The binder, a 69-residue minibinder, covers a patch of helices and loops on a prenyltransferase/squalene oxidase repeat-containing protein from Bacillaceae. This surface mixes aromatic and aliphatic side chains with charged and polar ones.

Target sequence: MKRLDEQSFRKAKEYLFIHGRRLEQALFNYHFENGSEDDVLDALREFQNEDGGFGNRIEPDFQLDQSSPMATTLAFQIFKELNLSSDHPMVRDGMTYLLKTYHSEKGRWHALPPEVNNVPHAPWWHYDNEKERVMVEASWGNPNAEISGYLLRYKELVPEEVATNLKGRCLAHFKALDTLDMHETFCFLRLAGELSQIERDPIIEKVKEHIPELVNLKREQWANYGMQPVQLVKGVQSPFYEMMKESVEENLDYVIEKQHSDGSWHPNWEWGQYENDWPESKELWKGILTYEKLKLLKSHGRLETQTVKSQ

Starting binder: MSKKLKRTVELVKKYGEENGLSISELIEALKNPEELKEIVEAASDGNDLLKMYIYPQAKSIIRVLEKEL

Backbone model:
Amino acid sequence: MKRLDEQSFRKAKEYLFIHGRRLEQALFNYHFENGSEDDVLDALREFQNEDGGFGNRIEPDFQLDQSSPMATTLAFQIFKELNLSSDHPMVRDGMTYLLKTYHSEKGRWHALPPEVNNVPHAPWWHYDNEKERVMVEASWGNPNAEISGYLLRYKELVPEEVATNLKGRCLAHFKALDTLDMHETFCFLRLAGELSQIERDPIIEKVKEHIPELVNLKREQWANYGMQPVQLVKGVQSPFYEMMKESVEENLDYVIEKQHSDGSWHPNWEWGQYENDWPESKELWKGILTYEKLKLLKSHGRLETQTVKSQ
Amino acid sequence: MSKKLKRTVELVKKYGEENGLSISELIEALKNPEELKEIVEAASDGNDLLKMYIYPQAKSIIRVLEKEL
């Protein structure tokens, strides 16, 4: 079992504070130092628009300032991480945005508006004018299942019938799936965290049945885009840990081995378009991934340093 | 090389064979955004979820093909 040594940890921290966004710097301070929740929220506020939604390039794969349901889910992931209540103004404003952009007749959110085509973006975020959607929307659960989870979490802000109807649709949809998509599965796992055990268990069992097809279980596969074991298994308490233990432990060793000499971790994907704009988004991803790998290694006890002892 | 990368390389090479492209011509097509879009559309048979796996790996596919030159 490898552990990230103190020098490598300091290089990653230095990378974040020279090249990273204020958001990842504040998140690092919150989890690894004595940084405040308020500092994280101050940094996150830079991405929130007057309509309460989030945009302003919070998701680096589309350089859109306008709010979108997709970008707003990223903020809600942080609200959940900080365990914010429904009383917090940023949560209330974000939920107002999500309720306003919900298409009740279709029973869904649209991930991105067509204006994404007017800015640099990854090809998988391109808006298809004939289908009136981005390609990720081919799976209904992304982001609808994740947003439904936030409606349940913050149910004091939501008409009860809306939250209940969406939950029922999510459960029926997932039950009917023959194959599992990585991104839609992440959305359902985020929803599952807001469900009762009776409702959650069928989701967990179905994911277990699909692990061989869903997850890249071997080291030789991890240089390529796709789900890695550590993206599914959040720690020893995960319902997936025992069946994936060897792959998870090797994946953690691999993460440590792939740290670049400047302390950073890099995306294993590229856009293949907007060649003059991709380098800016790649740099944002390096900061995000560096923070995320440090948090991952901390959560699995793979950091070798006294600097993590208070968190 | 991952199973998913191997499969995407195979789909892209099948496109090249069906269209009479040399490996060199296929590599140049993959570097052109409009031709890349056509290749991804054909290799995925219009499947949006499969396109989401092919697009992020375009440079990896090019590197695999370059080794065959």

All structures and outcomes here come from computation, and no affinity has been measured. Most starting contacts come from the binder's fourth helix, which lies across target Trp124, Met135 and Tyr225. Each mutant is built on and compared with the template, the best design up to that point.

## Mutant 1: Leu5Ile

Binder Leu5, in the first helix, rests against Asn224 in a target loop. When introduced into this binder, Leu5Ile has no predicted effect on binding, and the template stays. Isoleucine keeps the contact, as might be expected of a similarly hydrophobic isomer.

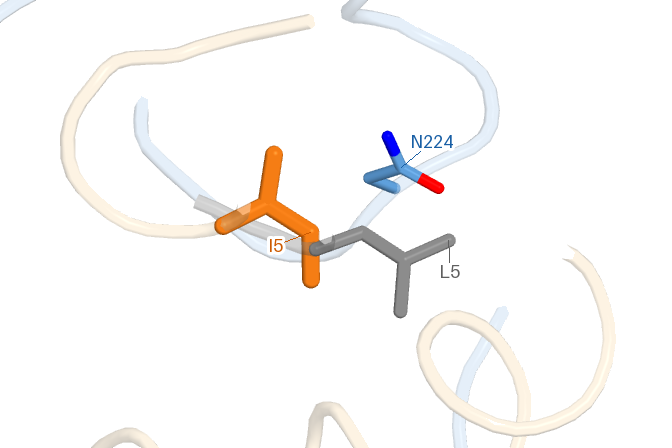
Leu5Ile beside target Asn224, with the old side chain gray, the new one orange and target residues blue. In every panel, a dashed line is a polar contact in that particular model; a bond that most other predictions lack is treated as absent in the text.

## Mutant 2: Lys4Arg

Binder Lys4, also in the first helix, only grazes target Glu213, Leu214 and Asn216. Lys4Arg is likely a wash and is not kept. Arginine donates a hydrogen bond to the Glu213 backbone, but such a peripheral bond may gain little over one to water.

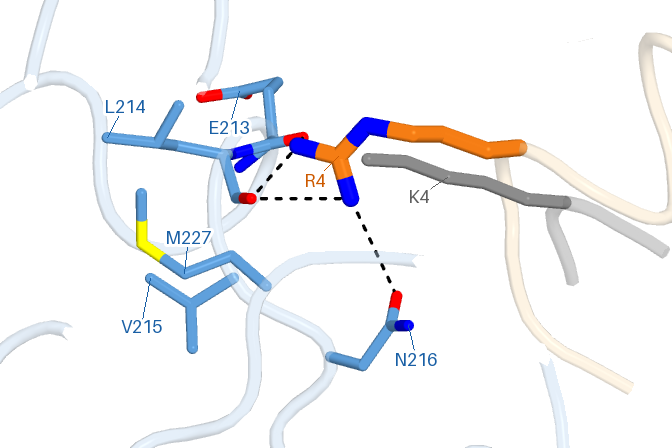
Lys4Arg with target Glu213, Leu214, Val215, Asn216 and Met227.

## Mutant 3: Asp48Trp

Binder Asp48, in the fourth helix, forms salt bridges with target Lys131 and Arg133 and touches Met135. Introduced into the template, Asp48Trp produces a loss in predicted binding and is dropped. The mutant cannot be placed reliably on the target. A bulky, neutral indole presumably cannot replace a carboxylate beside these positive charges.

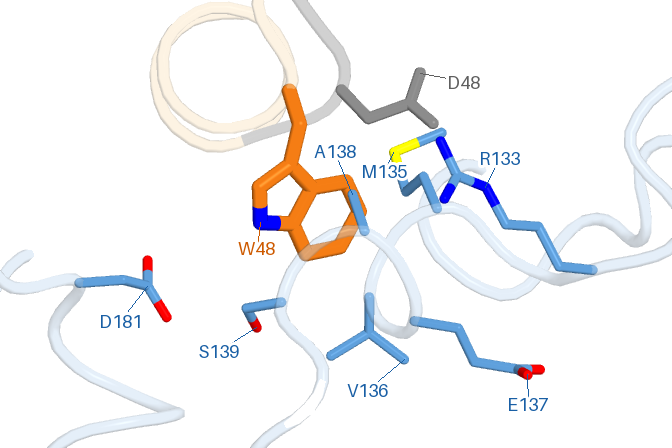
Asp48Trp overlaid on the template's pose, with target Arg133, Met135, Val136, Glu137, Ala138, Ser139 and Asp181.

## Mutant 4: Met52Phe

Binder Met52, one turn further along, lies against target Met135, Val136 and His183. According to the prediction, the Met52Phe variant binds worse than the template, which is retained. Phenylalanine keeps these neighbors and adds Trp124, while binder Arg63 gains a hydrogen bond to target Asn224. The contacts do not explain the loss, although a rigid ring may fit less comfortably than flexible methionine.

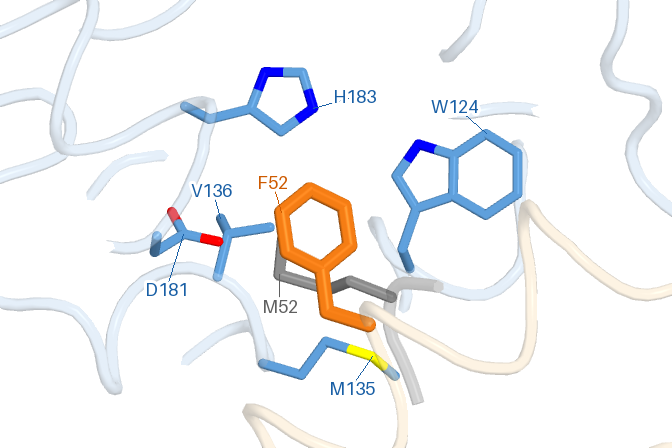
Met52Phe with target Trp124, Met135, Val136, Asp181 and His183.

## Mutant 5: Asp48Glu

Asp48Glu lengthens the binder side chain that pairs with target Lys131 and Arg133 by one methylene. Its predicted effect on binding is strongly detrimental, and it is discarded. The binding orientation becomes uncertain. Since the charge is preserved, the site appears to depend on the reach and geometry of aspartate as well.

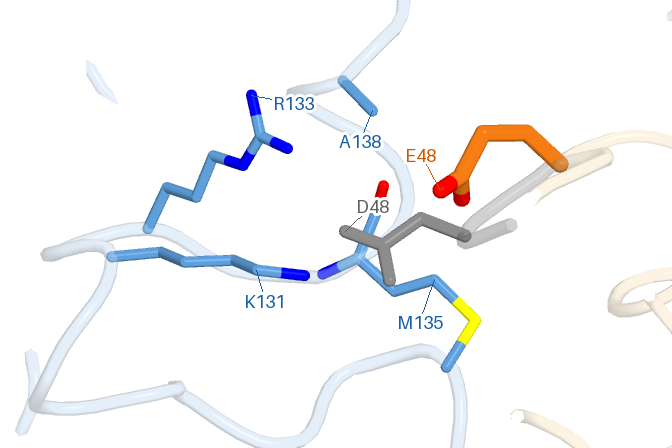
Asp48Glu with target Lys131, Arg133, Met135 and Ala138.

## Mutant 6: Lys51Arg

Binder Lys51, in the fourth helix, contacts target Met135 and sits near the like charge of Lys131. With Lys51Arg, the binder likely ranks far below the template, so lysine stays. No dependable model of the complex emerges. The broader guanidinium group may be harder to accommodate near Lys131, but this is conjecture.

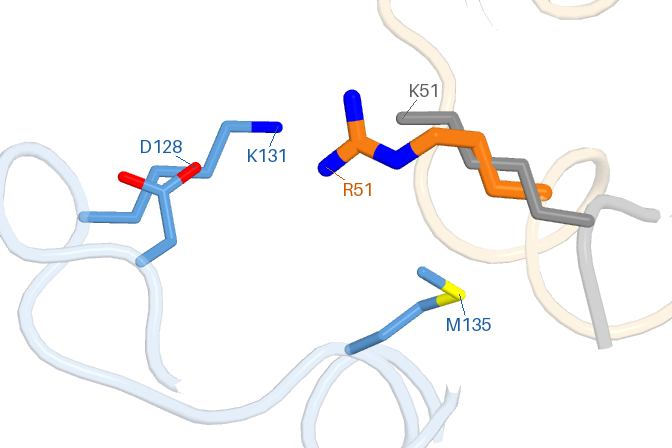
Lys51Arg with target Asp128, Lys131 and Met135.

## Mutant 7: Leu5Phe

Leu5Phe places an aromatic ring where the binder's leucine meets target Asn224. The mutation is predicted to improve binding, and this mutant becomes the template. Asn224 remains the partner. A broad, flat ring may cover it better than either leucine or isoleucine does.

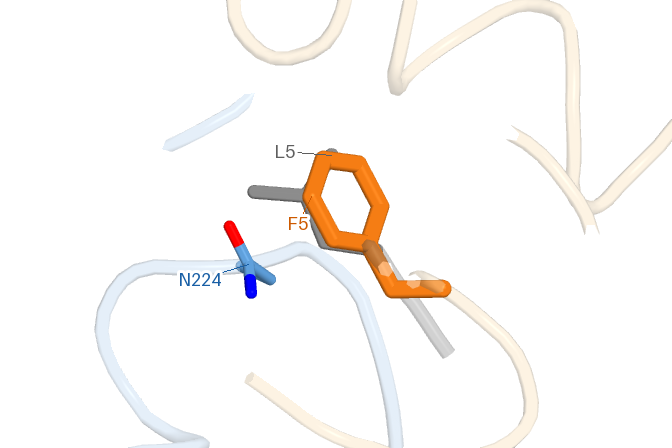
Leu5Phe beside target Asn224.

## Mutant 8: Pro56Leu and Ala58Val

Both positions are in the binder's fourth helix, where Pro56 touches target Trp124 and Tyr225 and Ala58 has no persistent partner. The pair is likely an improvement, and both mutations are carried forward.

Leu56 meets the same aromatic residues, and Val58 makes no lasting contact either. Binder Met52 now reaches target Trp124, and binder Ser60 and Arg63 engage Asn224, while binder Leu49 leaves Asp181. Leucine may fill the space by the rings better and regularize the helix, but the contributions of the two mutations cannot be separated.

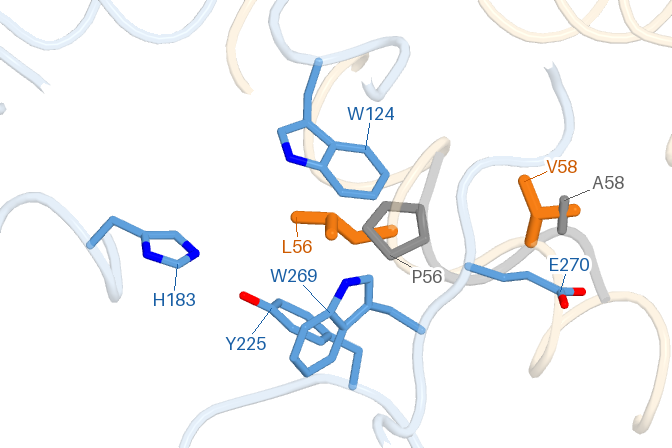
Pro56Leu and Ala58Val with target Trp124, His183, Tyr225, Trp269 and Glu270.

## Mutant 9: Lys59Pro

Binder Lys59 lies against target Glu270, its salt-bridge partner in the starting design. Introduced into the template, Lys59Pro produces a gain in predicted binding and is adopted. Proline still touches Glu270, binder Leu56 extends to target Trp269, and binder Arg63 hydrogen-bonds to the Ala223 backbone. Proline usually disturbs a helix, and here a small backbone adjustment may seat its neighbors better.

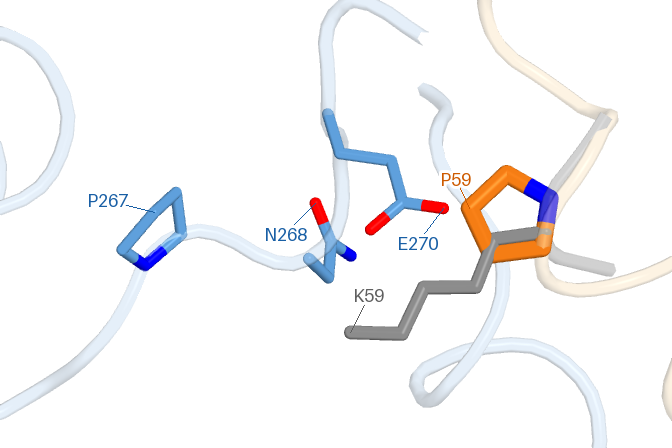
Lys59Pro with target Pro267, Asn268 and Glu270.

## Mutant 10: Asp48Asn and Leu49Met

Binder Asp48 holds the salt bridges to target Lys131 and Arg133, and binder Leu49 rests on Ala138 and Ser139. According to the prediction, the double mutant binds far worse than the template, and neither mutation is kept.

Asn48 merely brushes Met135 and Ala138, and Met49 is only loosely near Thr179 and Leu180. The binder shifts, with its residues 30, 31 and 34 finding target Gln273, Glu275 and His126, respectively. Meanwhile Met52 loses Val136 and His183, and Leu56 loses Trp269. Removal of the charge is a plausible cause, though Leu49Met may contribute.

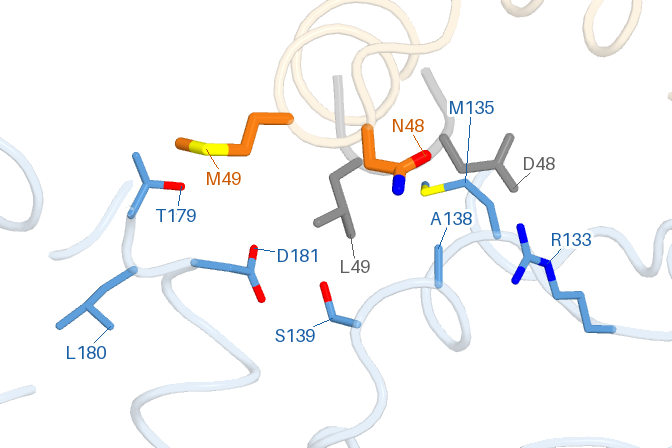
Asp48Asn and Leu49Met with target Arg133, Met135, Ala138, Ser139, Thr179, Leu180 and Asp181.

## Mutant 11: Pro33Ala and Ser60Asp

Binder Pro33, in the third helix, touches target Gln273, and Ser60, in the fourth, hydrogen-bonds to Asn224. The predicted effect of the pair is neutral, leaving the template unchanged.

Ala33 keeps its contact, and Asp60 stays against Asn224 but bonds to the Tyr225 backbone instead. Binder Tyr53 gains a hydrogen bond to target Asp181, while Leu49 loses Ser139 and Met52 loses His183. These gains and losses may cancel.

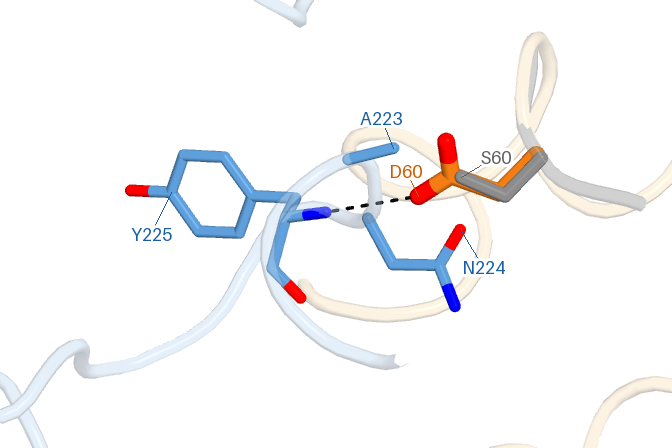
Ser60Asp with target Ala223, Asn224 and Tyr225.

## Mutant 12: Gln57Asn

Binder Gln57, in the fourth helix, hydrogen-bonds to the backbone of target Tyr225. With Gln57Asn, the binder likely ranks above the template and replaces it. Asparagine preserves the bond and also nestles against Tyr225, and binder Leu49 regains target Asp181. The shorter amide probably permits a closer fit.

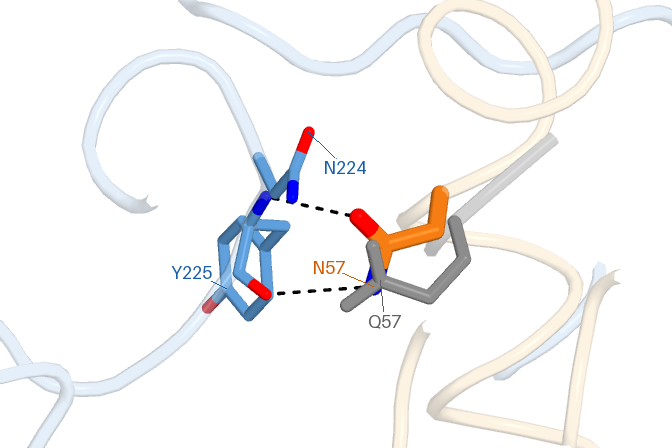
Gln57Asn with target Asn224 and Tyr225.

## Mutant 13: Asp48Gly

Asp48Gly removes the binder side chain that links to target Lys131 and Arg133. When introduced into this binder, it is predicted to impair binding, so aspartate remains. Glycine has only marginal contact with Met135 and Ala138. The lost salt bridges are the likely reason, and glycine may also loosen the helix.

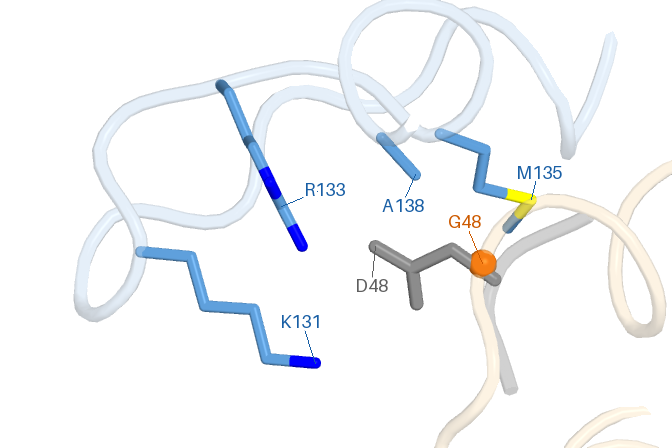
Asp48Gly with target Lys131, Arg133, Met135 and Ala138.

## Mutant 14: Leu49Arg and Leu56Phe

Binder Leu49 contacts target Ala138, Ser139 and Asp181, while binder Leu56 sits among Trp124, Tyr225 and Trp269. The combination is likely a major setback and is not adopted.

Arg49 only skims Ala138, Ser139 and Thr179, forming no salt bridge with Asp181. Phe56 retains the aromatic neighbors, but binder Met52 loses Trp124. Poorer packing at 49, crowding at 56 or both could be responsible.

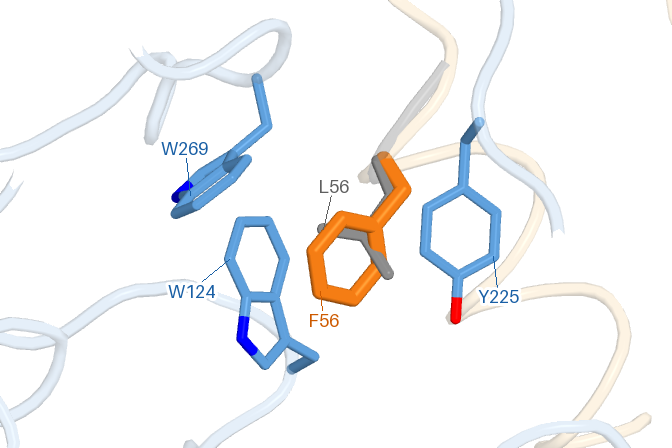
Leu56Phe with target Trp124, Tyr225 and Trp269.

## Final design

The best design is mutant 12, which carries Leu5Phe, Pro56Leu, Gln57Asn, Ala58Val and Lys59Pro. It is predicted to bind far better than the starting design, with a confidently modelled interface.

Final binder: MSKKFKRTVELVKKYGEENGLSISELIEALKNPEELKEIVEAASDGNDLLKMYIYLNVPSIIRVLEKEL

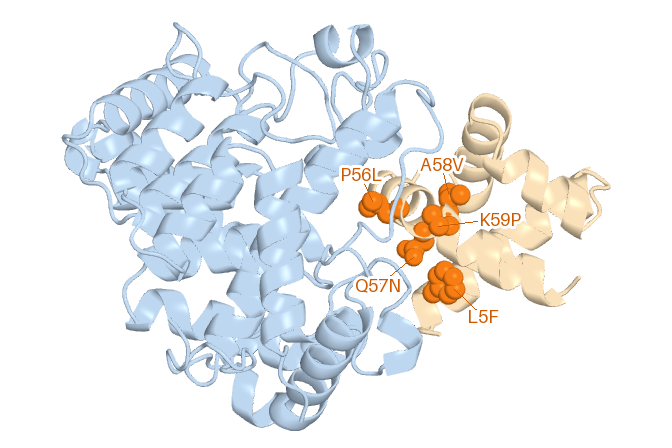
The final complex, with the target pale blue, the binder pale orange and side chains that differ from the start as orange spheres.

## What the target wants

The predictions favor an interface carried by the binder's fourth helix, anchored by aspartate at 48 against target Lys131 and Arg133. Nonpolar contact comes from binder Leu49 at Ala138 and Ser139, Met52 at Trp124, Val136 and His183, and Tyr55 at Pro123, Trp124 and Met135, although Tyr55 is never varied. Leucine at 56, introduced together with Val58, appears to suit the target's aromatic cluster, and proline is preferred to lysine at 59.

Along the target's Ala223 to Tyr225 loop, the models favor an aromatic ring at binder position 5 and a short amide at 57, with Ser60 and Arg63 supplying further hydrogen bonds. They disfavor every tested replacement of Asp48, even glutamate, along with arginine at 51 and phenylalanine at 52. Methionine or arginine at 49 and phenylalanine at 56 are also suspect, though each is tested only alongside another mutation.